User: What is the target, and where does the nanobody sit on it?

Target sequence: MVLSGKLSVEVTVQTPAAKYFNIFITQFHKLQNICERILEGNMHEGDNWHVPHSVKNWTLIVDGKPIKLKEKIEAIDKENKSITYNLFDGDISKNYKVFKFFFQVFEKSDGGATAKFTIEYEKINENVEAPYGFMEFFDKGAKEVDSYLLKA

Starting nanobody: DVQLVESGGGLVQAGGSLRLSCAASGFTLSDYNMYWGRQAPGKGREWVSGIFKKRGTKAYASSVKGRFTISRDNAKNTLYLQMNNLKPEDTALYYCARENPSSTYVGDYDYWGQGTQVTVSS

In silico complex, binder last:
Amino acid sequence: MVLSGKLSVEVTVQTPAAKYFNIFITQFHKLQNICERILEGNMHEGDNWHVPHSVKNWTLIVDGKPIKLKEKIEAIDKENKSITYNLFDGDISKNYKVFKFFFQVFEKSDGGATAKFTIEYEKINENVEAPYGFMEFFDKGAKEVDSYLLKA
Amino acid sequence: DVQLVESGGGLVQAGGSLRLSCAASGFTLSDYNMYWGRQAPGKGREWVSGIFKKRGTKAYASSVKGRFTISRDNAKNTLYLQMNNLKPEDTALYYCARENPSSTYVGDYDYWGQGTQVTVSS
Repeated sequence: MVLSGKLSVEVTVQTPAAKYFNIFITQFHKLQNICERILEGNMHEGDNWHVPHSVKNWTLIVDGKPIKLKEKIEAIDKENKSITYNLFDGDISKNYKVFKFFFQVFEKSDGGATAKFTIEYEKINENVEAPYGFMEFFDKGAKEVDSYLLKA
Repeated sequence: DVQLVESGGGLVQAGGSLRLSCAASGFTLSDYNMYWGRQAPGKGREWVSGIFKKRGTKAYASSVKGRFTISRDNAKNTLYLQMNNLKPEDTALYYCARENPSSTYVGDYDYWGQGTQVTVSS
């Protein structure tokens, strides 16, 4: 019986890696204004969006359906341009015991970047599908962030 | 007292259109996330559309996206659902609902109306 799994998607973006990474560590709250599938975000606990252990509430569209969840940063690695998030509670906990989201940005030689999104998860039972809908969610969201940053 | 009263339902042929209204009283619509839901006979409740207080963002279930439009008139404190290109599958009791401000999951409403019936004939 295999309840644990891992899914990844890589998205090519035109924004340089440092600038692309920077919006996630300085303006994460703006994603609800940028991404069609991020409907609402607000603070649940704490007053800083960009520190470990502050808890945020999010309302998202995944697989064409709304979901609510809480999110907190577990780690930020500015040198490697990576962030680990824990997603929990709300609708996420109805299906998953563990739901971690790892984000990393890599420079490309052409001046753009690759944004890599990885989910590590544990299902509550065998009847739960792997979270494939999040792959499209990240792909579309990453491109929307890129478009926003290219116009700024 | 908080009340939500739906109207505008009826019998319509496939391909037709209807506009549903939800008159709200006892609170200001724009201060809350507001939803349209529906319940077909013998089925559970299904989220249809939402309008979110923070930026007025509109969202739709994939089954209705492109055919339905949610809107609100803050002066009349009324929520609307414009339904175009209706299909027999859209037959249901349609209700508007106010999201519980303390909600941690979708479908946690603190008030909803009695609904208005939409029947789409083939």

Advisor: The target is a Bet v I/major latex protein domain-containing protein from Arachis. The site spans strand residues including L39, E40, T59 and P66 to K68, helical residues Q32, N33, D91 and K94, and loop residues such as E36 and G90. All structures and binding effects here are computed, not measured. Numbering is sequential along each chain rather than by an antibody scheme. Substitutions are always in the binder, and each variant is compared with the parent, meaning the best design so far.

User: What do T104I and V106A in CDR3 do?

Advisor: Together they are predicted to be advantageous, and this variant becomes the parent. T104 only grazes the target, whereas I104 rests against target G90, whose exposed backbone may suit a nonpolar side chain. A106 keeps valine's contacts with target P66 and I67 and its backbone hydrogen bond to target D91. Elsewhere, binder R55 and Y105 gain contacts, while binder K54 stops packing against target Q32. Neither substitution can be credited alone.

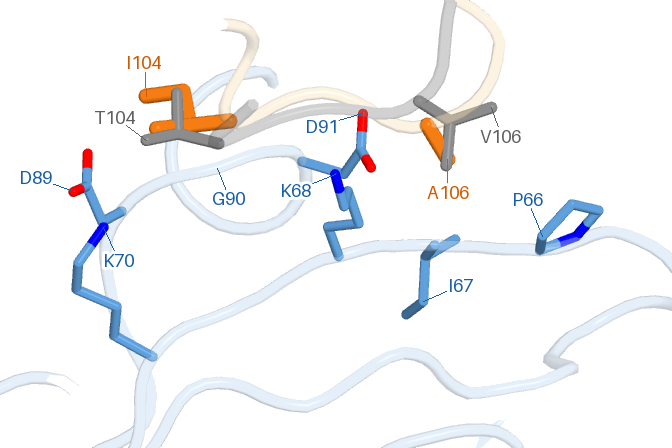
T104I and V106A are shown near target P66, I67, G90 and D91, with old side chains gray, new ones orange and target residues blue. In every panel, a dashed line is a polar contact in that particular model; the text goes by what most predictions agree on, which may be fewer bonds.

User: What about R55D in CDR2 with Y105F in CDR3?

Advisor: Predicted binding is reduced, so the parent stays. R55 hydrogen-bonds to the backbone of target Q32 and L39, but the short, acidic aspartate only brushes target N33. Binder F52 also loses target T59. F105 keeps tyrosine's contacts with target G90, D91 and K94, making R55D the likelier cause.

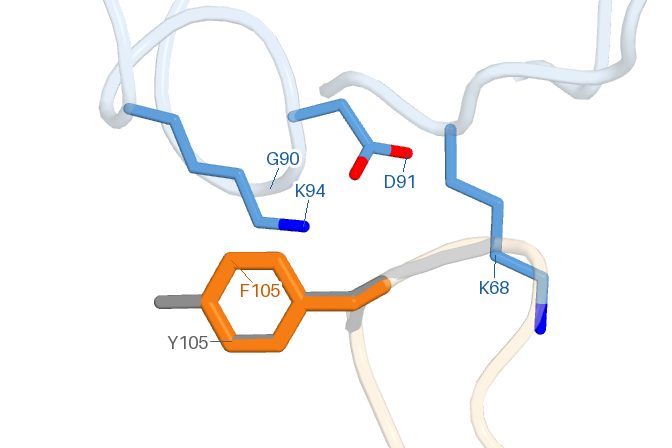
Y105F is shown with target K68, G90, D91 and K94.

User: And K53Q with R55T, both in CDR2?

Advisor: The pair is predicted to be tolerated, but is not carried forward. Q53 gives up a marginal contact with target E40. T55 loses arginine's backbone hydrogen bonds yet still lies against target Q32, which suggests those bonds are dispensable here.

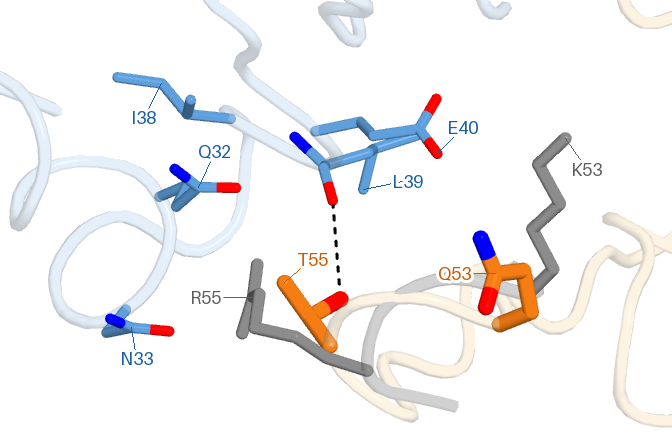
K53Q and R55T are shown with target Q32, N33, L39 and E40.

User: How does T57F in CDR2 fare with Y105W?

Advisor: This variant is predicted to be damaging and is dropped. F57 reaches target E36 and L39, where threonine only skims L39. However, W105 loses the contact with target D91, and binder R55 loses its packing against target Q32 and its bond to the L39 backbone. Either larger ring might disturb the fit.

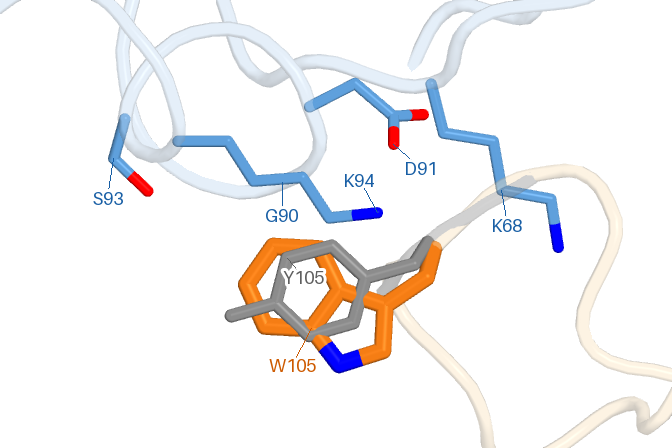
Y105W is shown with target G90, D91, S93 and K94.

User: What does Y105F do alone?

Advisor: Predicted binding is unchanged, and the parent keeps tyrosine. Both rings cover target G90, D91 and K94, so the hydroxyl seems to add little. This also points to R55D as the harmful half of the earlier pair.

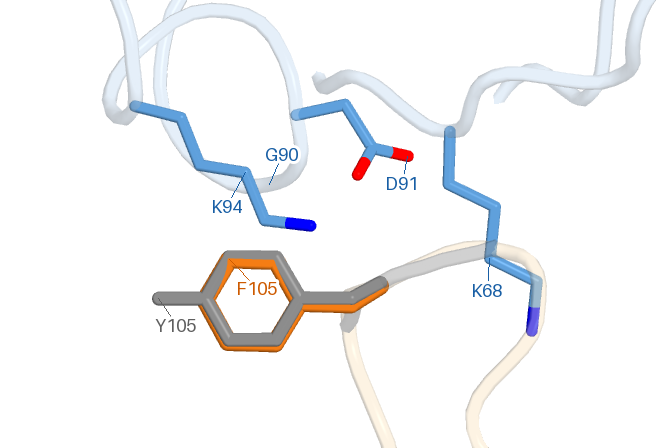
Y105F is shown beside target K68, G90, D91 and K94.

User: What happens with R55S and I104H?

Advisor: Predicted binding is greatly reduced, and neither is kept. S55 has no stable contact in place of arginine's hydrogen bonds, and the more polar H104 trades packing against target G90 for glancing contacts. Binder K54 also loses its bond to the backbone of target G41. Loosening two loops at once may explain the size of the loss.

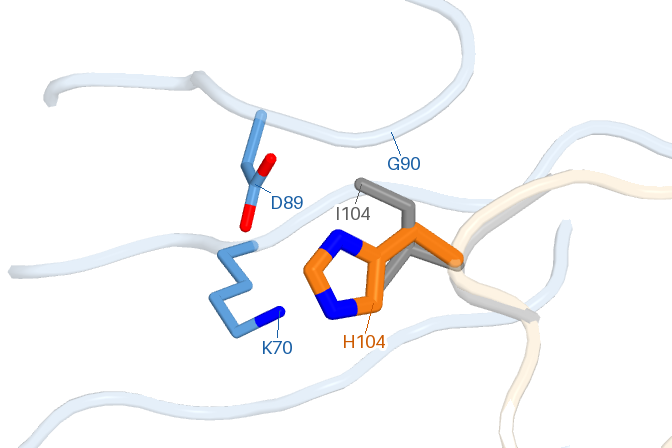
I104H is shown with target K70, D89 and G90.

User: And G107L in CDR3?

Advisor: It is predicted to be advantageous and joins the parent. Glycine makes no lasting contact, while leucine settles against target P66. Covering more of that nonpolar ring probably outweighs the contact lost between binder F52 and target T59.

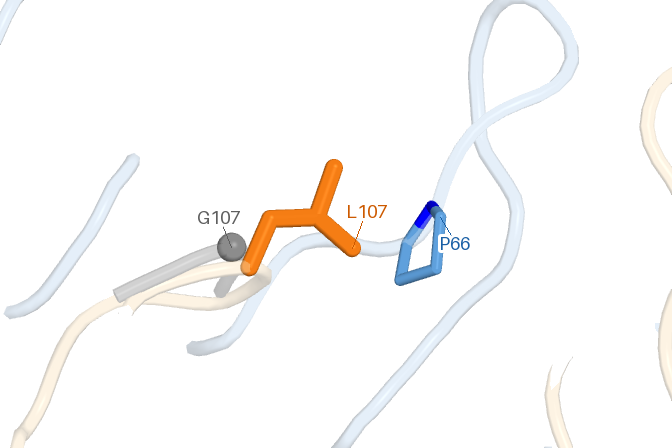
G107L is shown with target P66.

User: What about S102N in the same loop?

Advisor: The substitution is predicted to be tolerated, with no gain, so serine stays. Neither side chain engages the target consistently, which probably explains why exchanging these polar residues matters little.

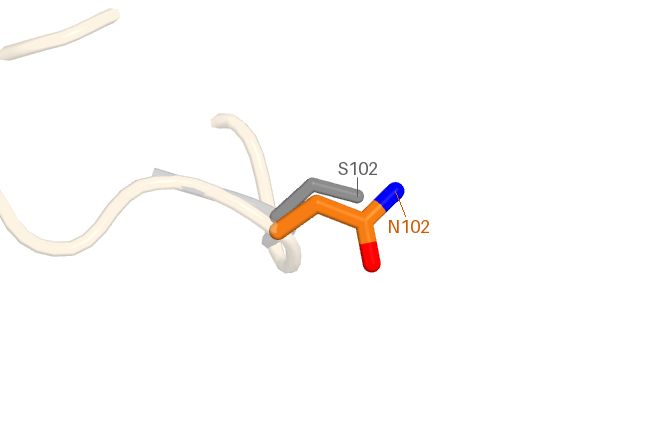
S102N is shown with no target residue close enough to draw.

User: How do D31S in CDR1 and R55N fare?

Advisor: They are predicted to be damaging, leaving the parent in place. Position 31 has no stable target contact either way. N55 loses arginine's hold on target Q32, N33 and L39, and the binder's own N33 loses its hydrogen bond to target E40. These losses are a plausible cause, though the substitutions are not separated.

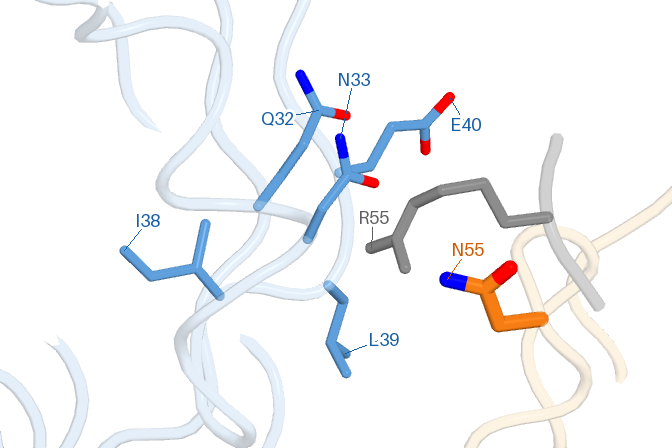
R55N is shown with target Q32, N33, L39 and E40.

User: What if K53Q is paired with L107N?

Advisor: Predicted binding is reduced, and the pair is discarded. Q53, like lysine, only grazes target E40, whereas polar N107 largely gives up leucine's contact with target P66. Since K53Q appears in an earlier tolerated variant, the lost nonpolar packing is the likelier explanation.

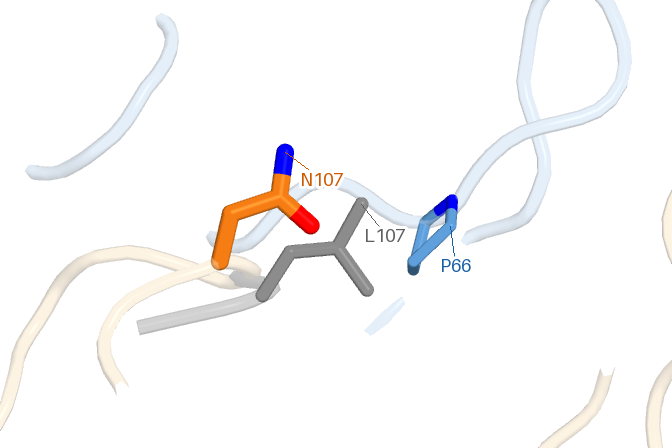
L107N is shown with target P66.

User: And R55T with A59V in CDR2?

Advisor: Predicted binding is unchanged, so the parent stands. T55 loses arginine's hydrogen bonds and this time only brushes target L39. V59 sits against L39 as alanine does. Binder F52 regains target T59, while binder E99 comes close to the similarly charged target E40. The contacts do not clearly explain why variants with threonine at 55 fare better than those with serine or asparagine.

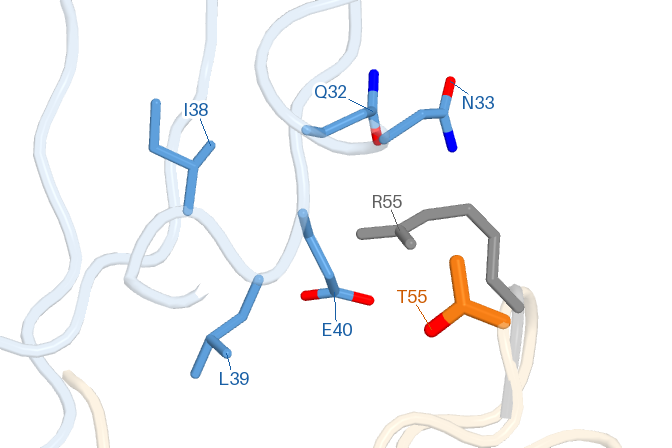
R55T is shown with target Q32, N33, I38 and L39.

User: What do K53Y in CDR2 and Y109F in CDR3 do?

Advisor: Predicted binding is improved, and both enter the parent. Lysine's faint contact with target E40 disappears, and neither new residue steadily touches the target, so the effect may be indirect. Binder W47 gains a hydrogen bond to the backbone of target G64, binder F52 meets target T59, and binder R55 adds a bond to target Q32. Binder K54 loses its bond to target G41. Which substitution is responsible is unresolved.

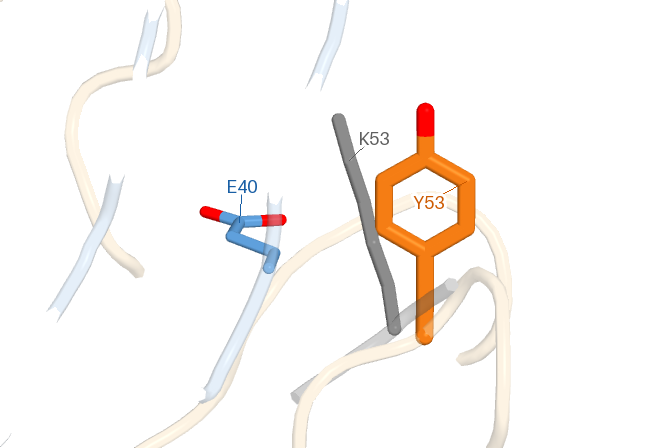
K53Y is shown with target E40.

User: What about E99D and I104S in CDR3?

Advisor: The combination is predicted to be damaging and is set aside. D99 keeps the salt bridge to target K68 while avoiding the negative charge of target E40, and binder S103 gains a backbone hydrogen bond to K68. But small, polar S104 no longer packs against target G90, and binder W47 loses its bond to target G64. Those losses may outweigh any electrostatic relief.

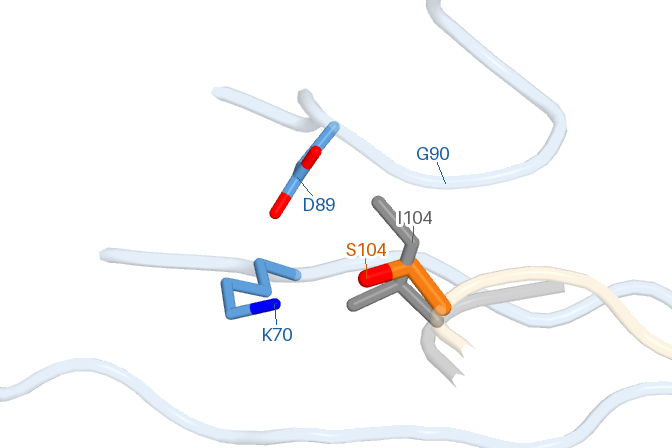
I104S is shown with target K70, D89 and G90.

User: How does T57I fare?

Advisor: It is predicted to be tolerated, but is not adopted. In this parent T57 rests against target L39. Isoleucine only skims it, and binder F52 loses target T59, so extra hydrophobicity here appears to buy nothing.

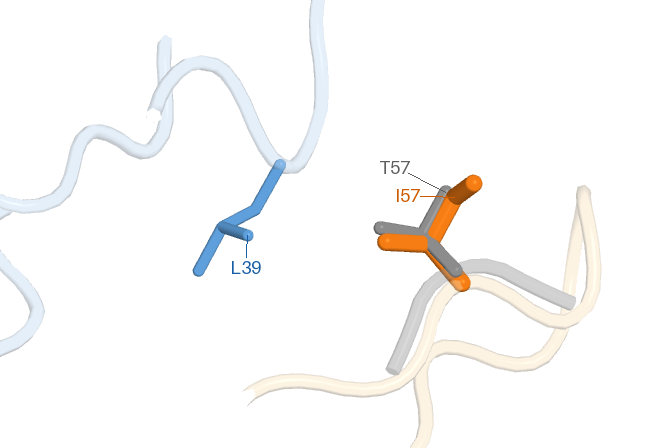
T57I is shown with target L39.

User: And S103Y with I104V in CDR3?

Advisor: Predicted binding is reduced, so neither is retained. Where serine only grazes target K68, Y103 hydrogen-bonds to target E40 and T59 and lies against E40, N57 and K68. The shorter V104, however, loses firm contact with target G90. That loss, or a cost of accommodating tyrosine, may dominate: more contacts need not mean better predicted binding.

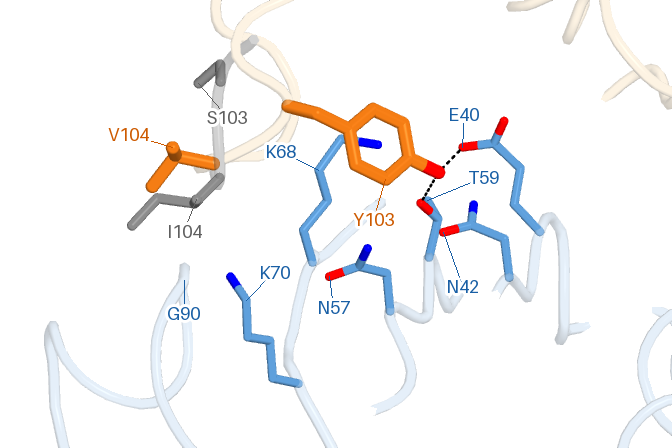
S103Y and I104V are shown with target E40, N57, T59, K68 and G90.

User: What does A106D do?

Advisor: It is predicted to be severely damaging, and alanine stays. A106 nestles against target P66 and I67, with its backbone bonded to target D91. The aspartate variant cannot be placed reliably on the target, so its contacts are unknown. Burying a negative charge near D91 is a plausible problem.

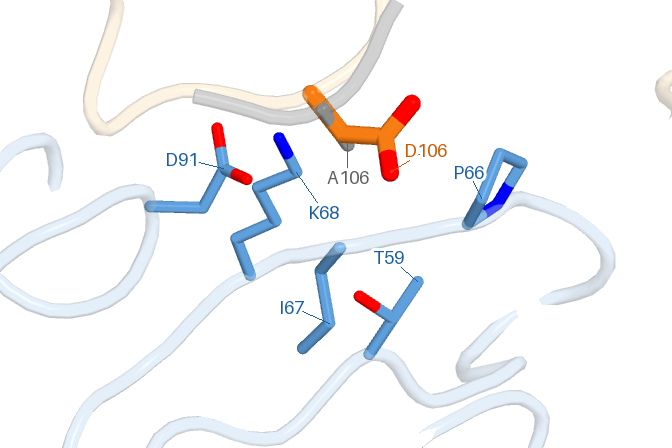
A106D is shown with target P66, I67, K68 and D91.

User: What about F52H and K54D in CDR2?

Advisor: Predicted binding is sharply reduced, and the parent is kept. F52 spreads across target L39, E40 and T59, while histidine offers a hydrogen bond to E40 instead. D54 loses lysine's faint contact with target N42, and binder E99 no longer lies close to target E40. Lost aromatic packing and added negative charge near an acidic patch could both contribute.

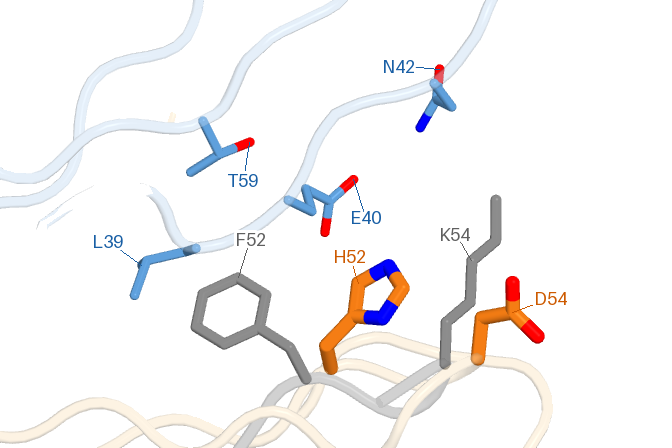
F52H and K54D are shown with target L39, E40, N42 and T59.

User: Which design is best overall?

Advisor: It is the one carrying K53Y, T104I, V106A, G107L and Y109F. Its predicted binding is greatly improved over the start, and its interface is modelled with confidence.

Final sequence: DVQLVESGGGLVQAGGSLRLSCAASGFTLSDYNMYWGRQAPGKGREWVSGIFYKRGTKAYASSVKGRFTISRDNAKNTLYLQMNNLKPEDTALYYCARENPSSIYALDFDYWGQGTQVTVSS

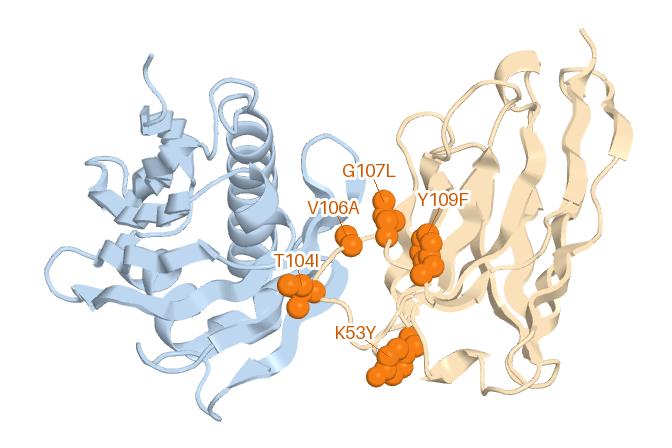
The whole final complex is shown with the target pale blue, the binder pale orange and side chains that differ from the start as orange spheres.

User: What does this target want from a binder?

Advisor: The predictions favor a largely nonpolar CDR3 surface: isoleucine at 104 against target G90, tyrosine or phenylalanine at 105 across target G90, D91 and K94, a small uncharged residue at 106 against target P66 and I67, and leucine at 107 on P66. Framework W47 also covers that proline. In CDR2 they favor phenylalanine at 52 over target L39, E40 and T59, and arginine at 55 beside target Q32, with threonine tolerated. Binder Y53 and F109 are favored as a pair, apparently indirectly.

The modelled polar links join binder N33 to target E40, binder K65 to target E36, and binder E99 to target K68, though their individual worth is untested.

The predictions argue most directly against aspartate at 106. With less certainty, because the substitutions come in pairs, they disfavor shorter or polar residues at 104, asparagine at 107, and aspartate, serine or asparagine at 55, as well as F52H with K54D and T57F with Y105W.